Student: The target is a polyketide cyclase from Devosiaceae: MFPSRTISLVIERPCAEVYAFLADPRTLAQWTEGLLHEPLIALDTWTWTTAHDGQPVVIHFTPPNQHGVLDIRLDLVDLIERHYRVRVFTNGTATELCCTVLQSAGEDDAHFASECEWLRTDLKLLKTFLEARSV

The starting binder is a nanobody: EVQLVESGGGVVQPGGSLRLSCAASGFTLSDYNLYWYRQAAGIERELIASITISGHKIFVKSVKGRFTISRDNSENTMYLQMNSLRAEDTGLYYCATDEANDPTLNEEEHWGQGTLVTVSS

Predicted structure:
């Protein structure tokens, strides 16, 4: 069993709007500061690439679906990967978002804690970005 | 009784430096992730730097390499050292706390009032 972290938040926007925003790979760079700092380049519709600390990263986005699934998988050099298991669903007039990550085999505790705290920061940026639009 | 107070803002020329302080009273900082936000006129408040409870420092690209962050749990204070300041760094700087072990991402538990930084030639 590997350690896990789940973060949940409420975004005060309709779920269809939140889903449509997050389902588009091109929007990822608009709201993340900790996750991505390099340009994203499409390899195909749902498979993109970028650099992380000078190493290539392949990013797998979930194709559109009716289940609120928005998982993102990063494949790194040395067979290290990170899965962001993301779900969105309606919560009244708002959206509930849940994201779960697992500590990777061979990842030290400090690195995992740092990734989780940066994920928490990026999710705060997402909430702020989406809620700033006129309603 | 519970307060978070920023200080150290001021007017500085481009390329200059400032050191901001964020002092807590009525609670202890050691159990919190700590954040610096800035807000320029007409723009939403943006996160710029953080220091985790484990001591890891996280910076957005626009300030990385120019700003450093530290915490001193014995003084119950967080610091932001800002070097090589640019005109775009002008704004109100806020510190905030976030309980890292809460699985629900709430609004930050504590906010300061802000300290103004002006970078002008």
């Amino acid at each position: 069993m590997f350690p896990s972290r789940t973060i949940s938040l409420v975004i005060e926007r309709p779920c269809a709007e939140v889903y449509a925003f997050l389902a588009d790979p091109r929007t990822l760079a608009q709201w993340t500061e900790g996750l991505l700092h390099e340009p994203l380049i499409a390899l195909d519709t749902w498979t993109w690439t970028t650099a992380h600390d000078g190493q290539p990263v392949v990013i797998h986005f979930t194709p559109p679906n009716q289940h609120g699934v928005l998982d993102i998988r990063l494949d790194l050099v040395d067979l290290i990967e990170r899965h962001y298991r993301v779900r969105v669903f309606t919560n009244g007039t708002a959206t509930e978002l849940c994201c779960t990550v697992l500590q990777s085999a061979g990842e030290d505790d400090a690195h995992f804690a740092s990734e989780c705290e940066w994920l928490r920061t990026d999710l705060k940026l997402l909430k702020t970005f989406l809620e700033a639009r006129s309603v | 009784e519970v307060q978070l107070v920023e200080s150290g803002g001021g007017v500085v020329q481009p390329g200059g430096s400032l050191r901001l302080s964020c002092a807590a009273s009525g609670f202890t900082l050691s159990d919190y992730n700590l954040y610096w936000y800035r807000q320029a006129a007409g723009i939403e408040r943006e996160l710029i730097a953080s220091i985790t409870i484990s001591g890891h420092k996280i910076f957005v690209k626009s300030v990385k390499g120019r700003f450093t962050i530290s915490r001193d749990n014995s003084e119950n204070t967080m610091y932001l050292q800002m070097n090589s300041l640019r005109a775009e760094d002008t704004g109100l700087y806020y510190c905030a706390t976030d309980e890292a072990n809460d699985p629900t991402l709430n609004e930050e538990e504590h906010w300061g009032q802000g300290t103004l930084v002006t970078v002008s030639s």

Where do they meet?

Tutor: On a target helix carrying Ser114, Glu117, Trp118, Arg120 and Lys124, and a neighboring strand around Ser8. The binder's CDR2 loop sits on the start of that helix. Its CDR3 loop pairs backbone to backbone with the strand and offers acidic side chains to the target's Arg120 and Lys124. Numbering is sequential along each chain, not by an antibody scheme. All structures and outcomes here are model predictions, so experiments might show something different.

Student: The first step swaps Ser54Asp and Asp102Lys into the binder. How does it do?

Tutor: It ranks about level with the start, which remains the running best. Asp54 gains a hydrogen bond to the target's Ser114, while binder Asn33 replaces Thr52 in bonding to target Glu117. Position 102 holds the target's Arg120 through its backbone, which may be why that bond survives a charge reversal.

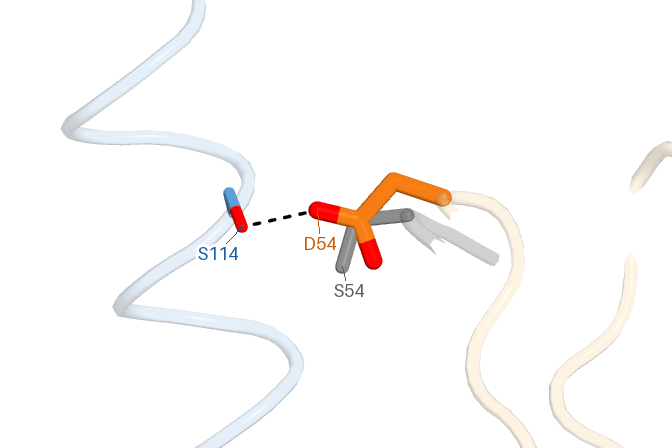
Ser54Asp beside target Ser114, with the old binder laid onto the new pose, the old side chain gray, the new one orange and the target's residues blue. Dashes in these pictures mark polar contacts in a single prediction; some don't hold up in repeat predictions, and the text doesn't count them.

Student: What about Thr52Ser, Asp102Leu and Leu105Pro?

Tutor: That ranks lower, and no reliable pose emerges. Leu105 normally nestles among the target's Ile7, Leu9, Arg120, Leu123 and Lys124 and pairs with the Ser8 backbone. Proline lacks an amide hydrogen and could spoil that pairing, though the other swaps may contribute.

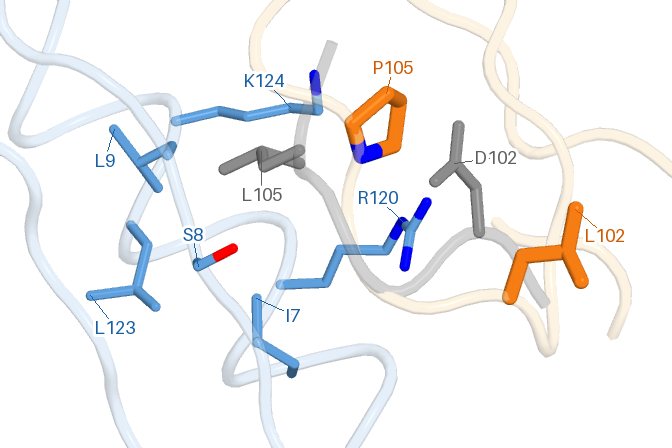
Leu105Pro and Asp102Leu with target Ile7, Ser8, Leu9, Arg120, Leu123 and Lys124.

Student: And Thr52Leu, Phe59Tyr and Glu108Phe?

Tutor: The variant is inferior by the score. Leu52 lies against the target's Glu117 and Trp118 but gives up threonine's hydrogen bond, and Tyr59 only grazes target Glu33. Phe108 still touches target Lys124, without glutamate's salt bridge. The new packing perhaps fails to repay those polar losses.

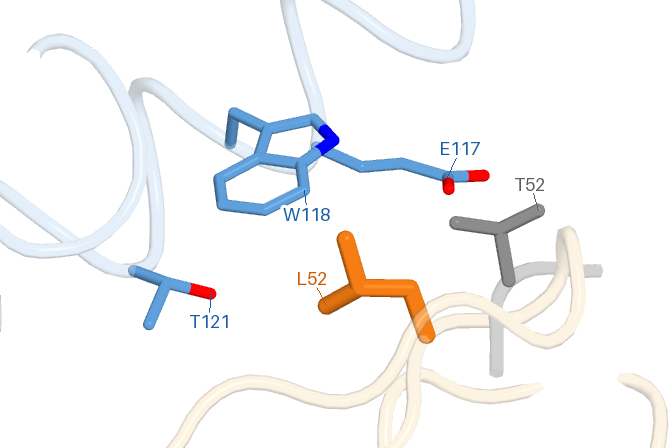
Thr52Leu with target Glu117, Trp118 and Thr121.

Student: How do Tyr35Pro, Thr52Val and Glu107Gly fare?

Tutor: They rank lower, with the binder's placement uncertain. Valine lacks the hydroxyl that Thr52 offers the target's Glu117. Tyr35 and Glu107 have little or no target contact beforehand, so proline and glycine might act through the binder's own shape.

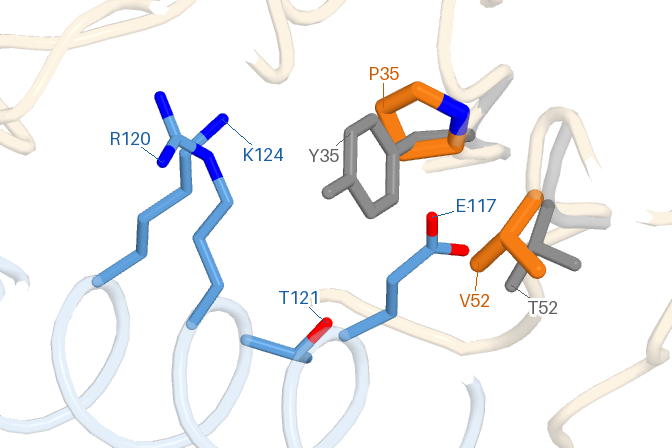
Thr52Val and Tyr35Pro laid onto the earlier pose, near target Glu117, Arg120, Thr121 and Lys124.

Student: What do Asn33Tyr and His56Tyr do?

Tutor: They leave the ranking essentially unchanged, so neither is kept. Tyr33 rests against the target's Glu117 and Arg120, where asparagine hardly reaches. Tyr56 keeps histidine's contact with target Ser114, adds a hydrogen bond there and touches Trp118. Extra contacts don't necessarily improve predicted binding.

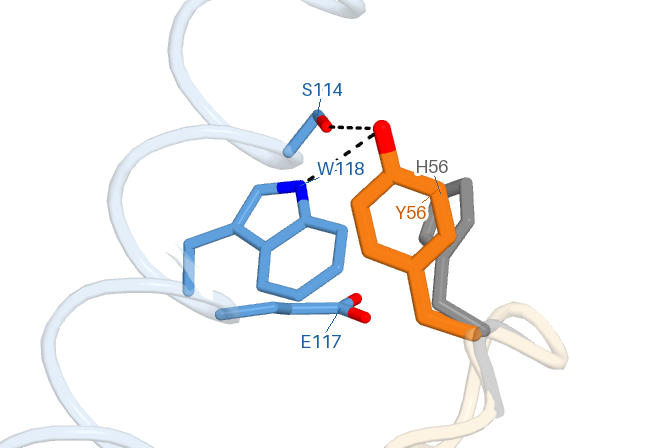
His56Tyr near target Ser114, Glu117 and Trp118, with the old binder laid onto the new pose.

Student: And Asn33Leu, His56Thr and Asp98Pro?

Tutor: This step ranks far lower and yields no trustworthy pose. Asp98 forms salt bridges with the target's Arg120 and Lys124, and proline removes that charge while constraining CDR3. That is a plausible cause, but His56's contact with target Ser114 is also at stake.

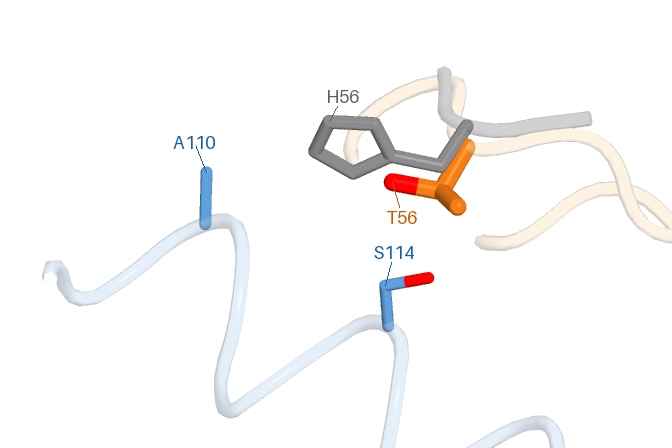
His56Thr laid onto the earlier pose, beside target Ala110 and Ser114.

Student: What happens with Thr52His, Ile58Gln and Thr104Asn?

Tutor: The result is far inferior by the score. Without a dependable pose, the reasons are guesses. Glutamine puts a polar group where Ile58 meets the target's Trp118, and histidine may fit poorly against Glu117. Binder Thr104 has only glancing contacts to lose.

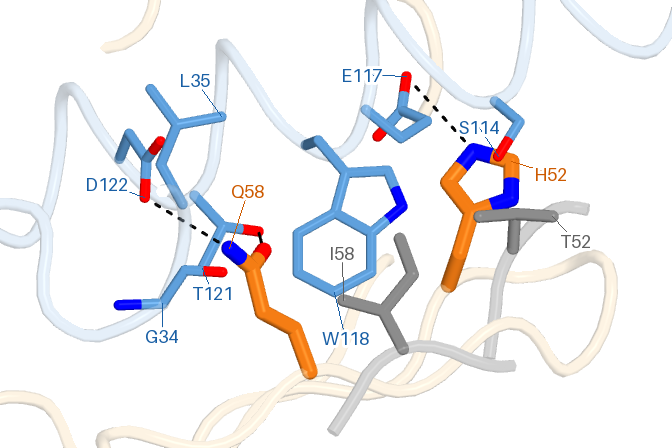
Ile58Gln and Thr52His with target residues including Glu117, Trp118 and Thr121.

Student: How about Thr52Asn with Leu105Trp?

Tutor: The pair ranks lower, and the docking is unresolved. Tryptophan may be too bulky for leucine's slot between the target's strand and helix, although asparagine could also disturb the bond to target Glu117.

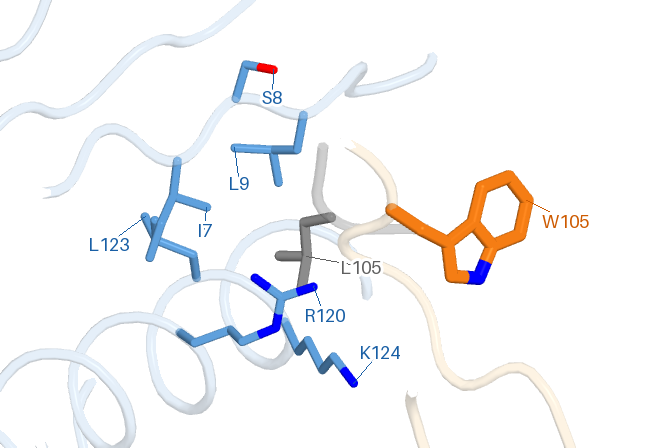
Leu105Trp laid onto the earlier pose, among target Ile7, Ser8, Leu9, Arg120, Leu123 and Lys124.

Student: And Asp102Gln, Pro103Asp and Glu108Pro?

Tutor: This ranks higher and becomes the running best. Asp103 keeps the backbone pairing with the target's Ser8 and adds salt bridges to its Arg5 and Arg120, while Gln102 retains its backbone bond. Pro108 surrenders the salt bridge to target Lys124, and binder Asp98 and Glu99 lose their links to Arg120. An acid may be well placed at 103, but this step doesn't isolate it.

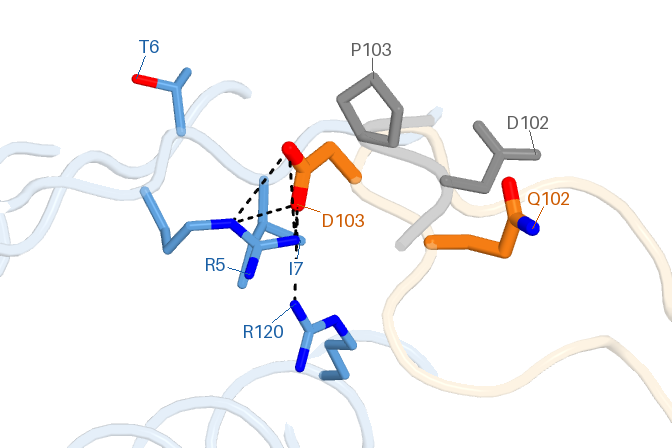
Pro103Asp and Asp102Gln with target Arg5, Thr6, Ile7 and Arg120.

Student: From there, what do Gln102Lys and Asp103Pro give?

Tutor: A design inferior by the score, so both are dropped. The backbone bonds at both positions persist, but Pro103 cannot form the salt bridges, and binder Asn101 loses its bond to the target's Arg5. In this setting, losing those arginine contacts probably hurts.

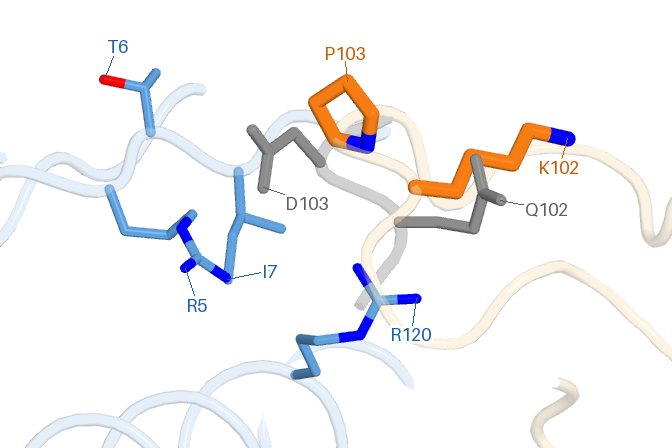
Asp103Pro and Gln102Lys with target Arg5, Thr6, Ile7 and Arg120.

Student: And Gln102Lys with Glu109Asp?

Tutor: That is superior by the score, and both swaps carry forward. Lys102 keeps the backbone bond to the target's Arg120, and position 109 has no stable target contact before or after. Binder Asn106 shifts from target Lys124 toward Leu9 and the Val10 backbone. The swapped residues' own contacts don't explain the gain.

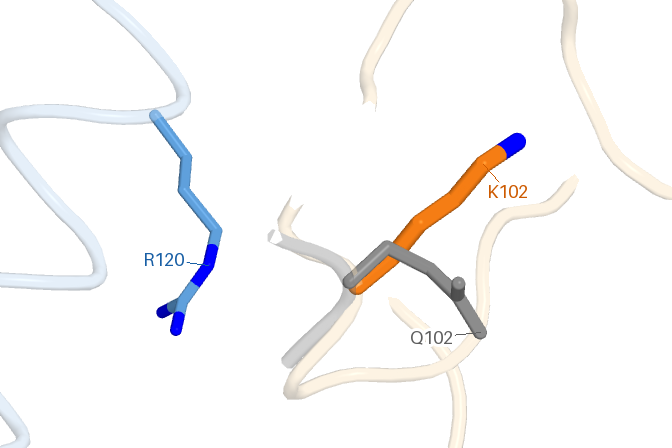
Gln102Lys beside target Arg120.

Student: What about His56Ile, Lys102Trp and Asn106Phe?

Tutor: They rank far below the running best, with no convincing pose. His56 by now hydrogen-bonds to the target's Trp118, and Asn106 to the backbone of target Val10. Neither replacement side chain can make such a bond, which may matter alongside tryptophan's bulk.

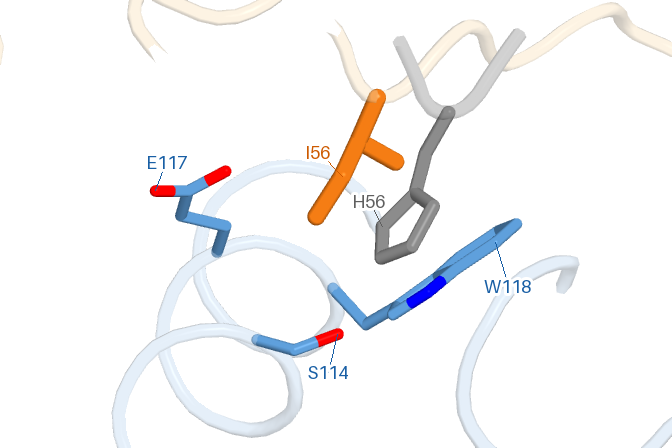
His56Ile with target Ser114, Glu117 and Trp118.

Student: How do Tyr35His, Ile53Leu and Ser54Ile compare?

Tutor: By the score, they are inferior. His35 still touches the target's Lys124, and position 53 stays peripheral. Ile54 leans on target Ser114, but both 54 and Thr52 lose their hydrogen bonds to Glu117. New bonds there from binder Asn33 and Asn101 apparently don't compensate.

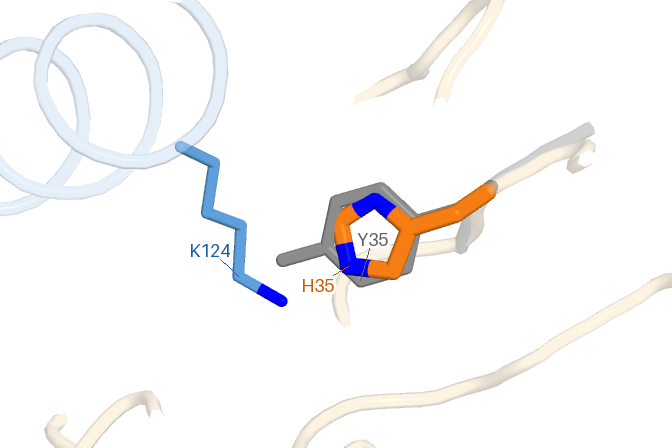
Tyr35His beside target Lys124.

Student: And Ala100Pro, Asn101Gly and Pro108Phe?

Tutor: This variant ranks far lower. Yet each swap adds contact: Pro100 and Gly101 reach the target's Glu117, and Phe108 meets its Lys124. Meanwhile, binder Thr52 and Ser54 lose their bonds to Glu117, and Ile58 leaves target Trp118. Reshaping CDR3 may unsettle CDR2, though the contacts don't explain so large a drop.

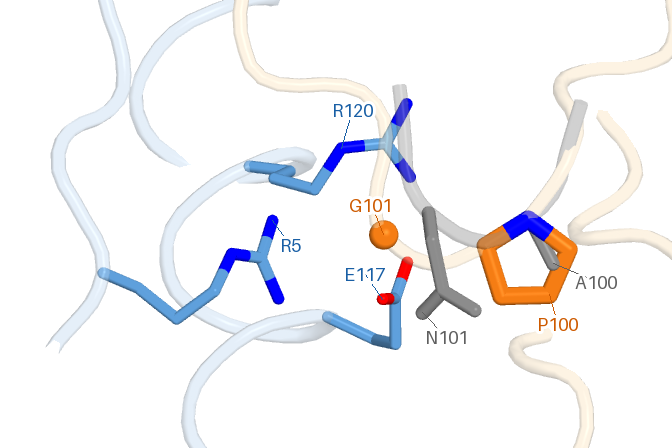
Asn101Gly and Ala100Pro with target Arg5, Glu117 and Arg120.

Student: What comes of Thr52Leu, Ser54Asp and Asp103Pro?

Tutor: Together they rank higher and become the running best. Leu52 spans the target's Glu117 and Trp118, and Asp54 hydrogen-bonds to its Ser114 and Trp118. Both give up bonds to Glu117, which binder Asn33 now supplies. Pro103 loses the salt bridges but keeps the strand pairing. Each swap appears earlier in a step that brings no gain, so context seems to matter, perhaps through Leu52 and Asp54 working together.

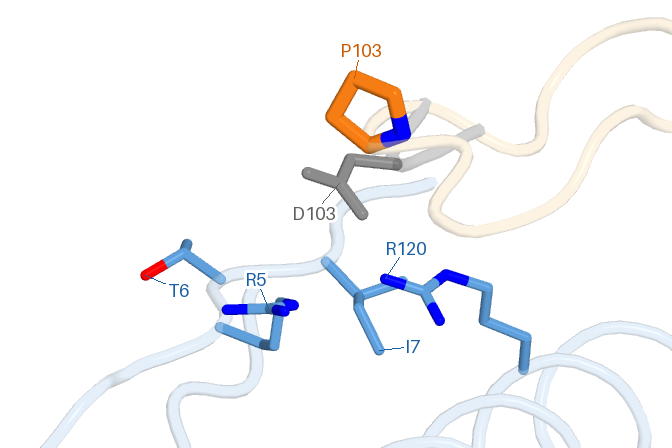
Asp103Pro with target Arg5, Thr6, Ile7 and Arg120.

Student: Which design is best overall?

Tutor: That one, which ranks far higher than the start: EVQLVESGGGVVQPGGSLRLSCAASGFTLSDYNLYWYRQAAGIERELIASILIDGHKIFVKSVKGRFTISRDNSENTMYLQMNSLRAEDTGLYYCATDEANKPTLNEPDHWGQGTLVTVSS

It carries Thr52Leu, Ser54Asp, Asp102Lys, Glu108Pro and Glu109Asp, and its interface is confidently predicted.

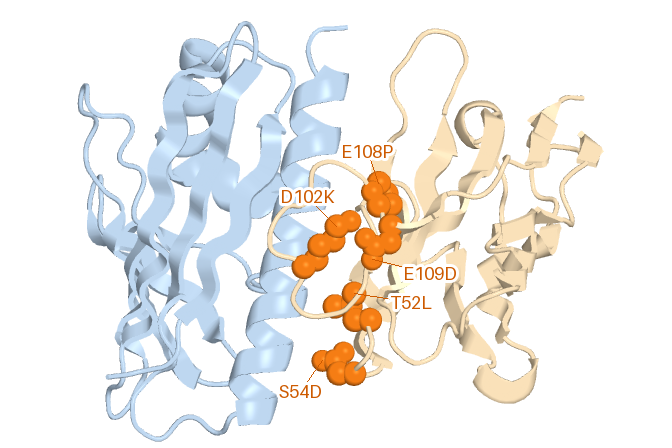
The final complex, with the target pale blue, the binder pale orange and side chains that differ from the start as orange spheres.

Student: So what does this target want from a binder?

Tutor: The predictions favor a CDR3 that pairs with the target's Ser8 through the backbone at 103 and 105, with leucine at 105 between strand and helix and asparagine at 106 bonding to target Val10. Position 103 can be proline or aspartate depending on context, and 102 keeps its backbone bond with several polar side chains. The target's Lys124 is met by an acid at binder position 98, supported by Tyr35, Tyr37 and Leu47, while binder Lys61 and Lys64 pair with target Glu33.

In CDR2, they favor leucine at 52 together with aspartate at 54, a ring at 56 against the target's Trp118, and a hydrophobic residue at 58, with a hydrogen-bond partner such as binder Asn33 for target Glu117. The swaps come in groups, so the warnings are tentative: avoid proline or great bulk at 105, losing the acid at 98, purely hydrophobic side chains at 54, 56 or 106, and proline with glycine at 100 and 101.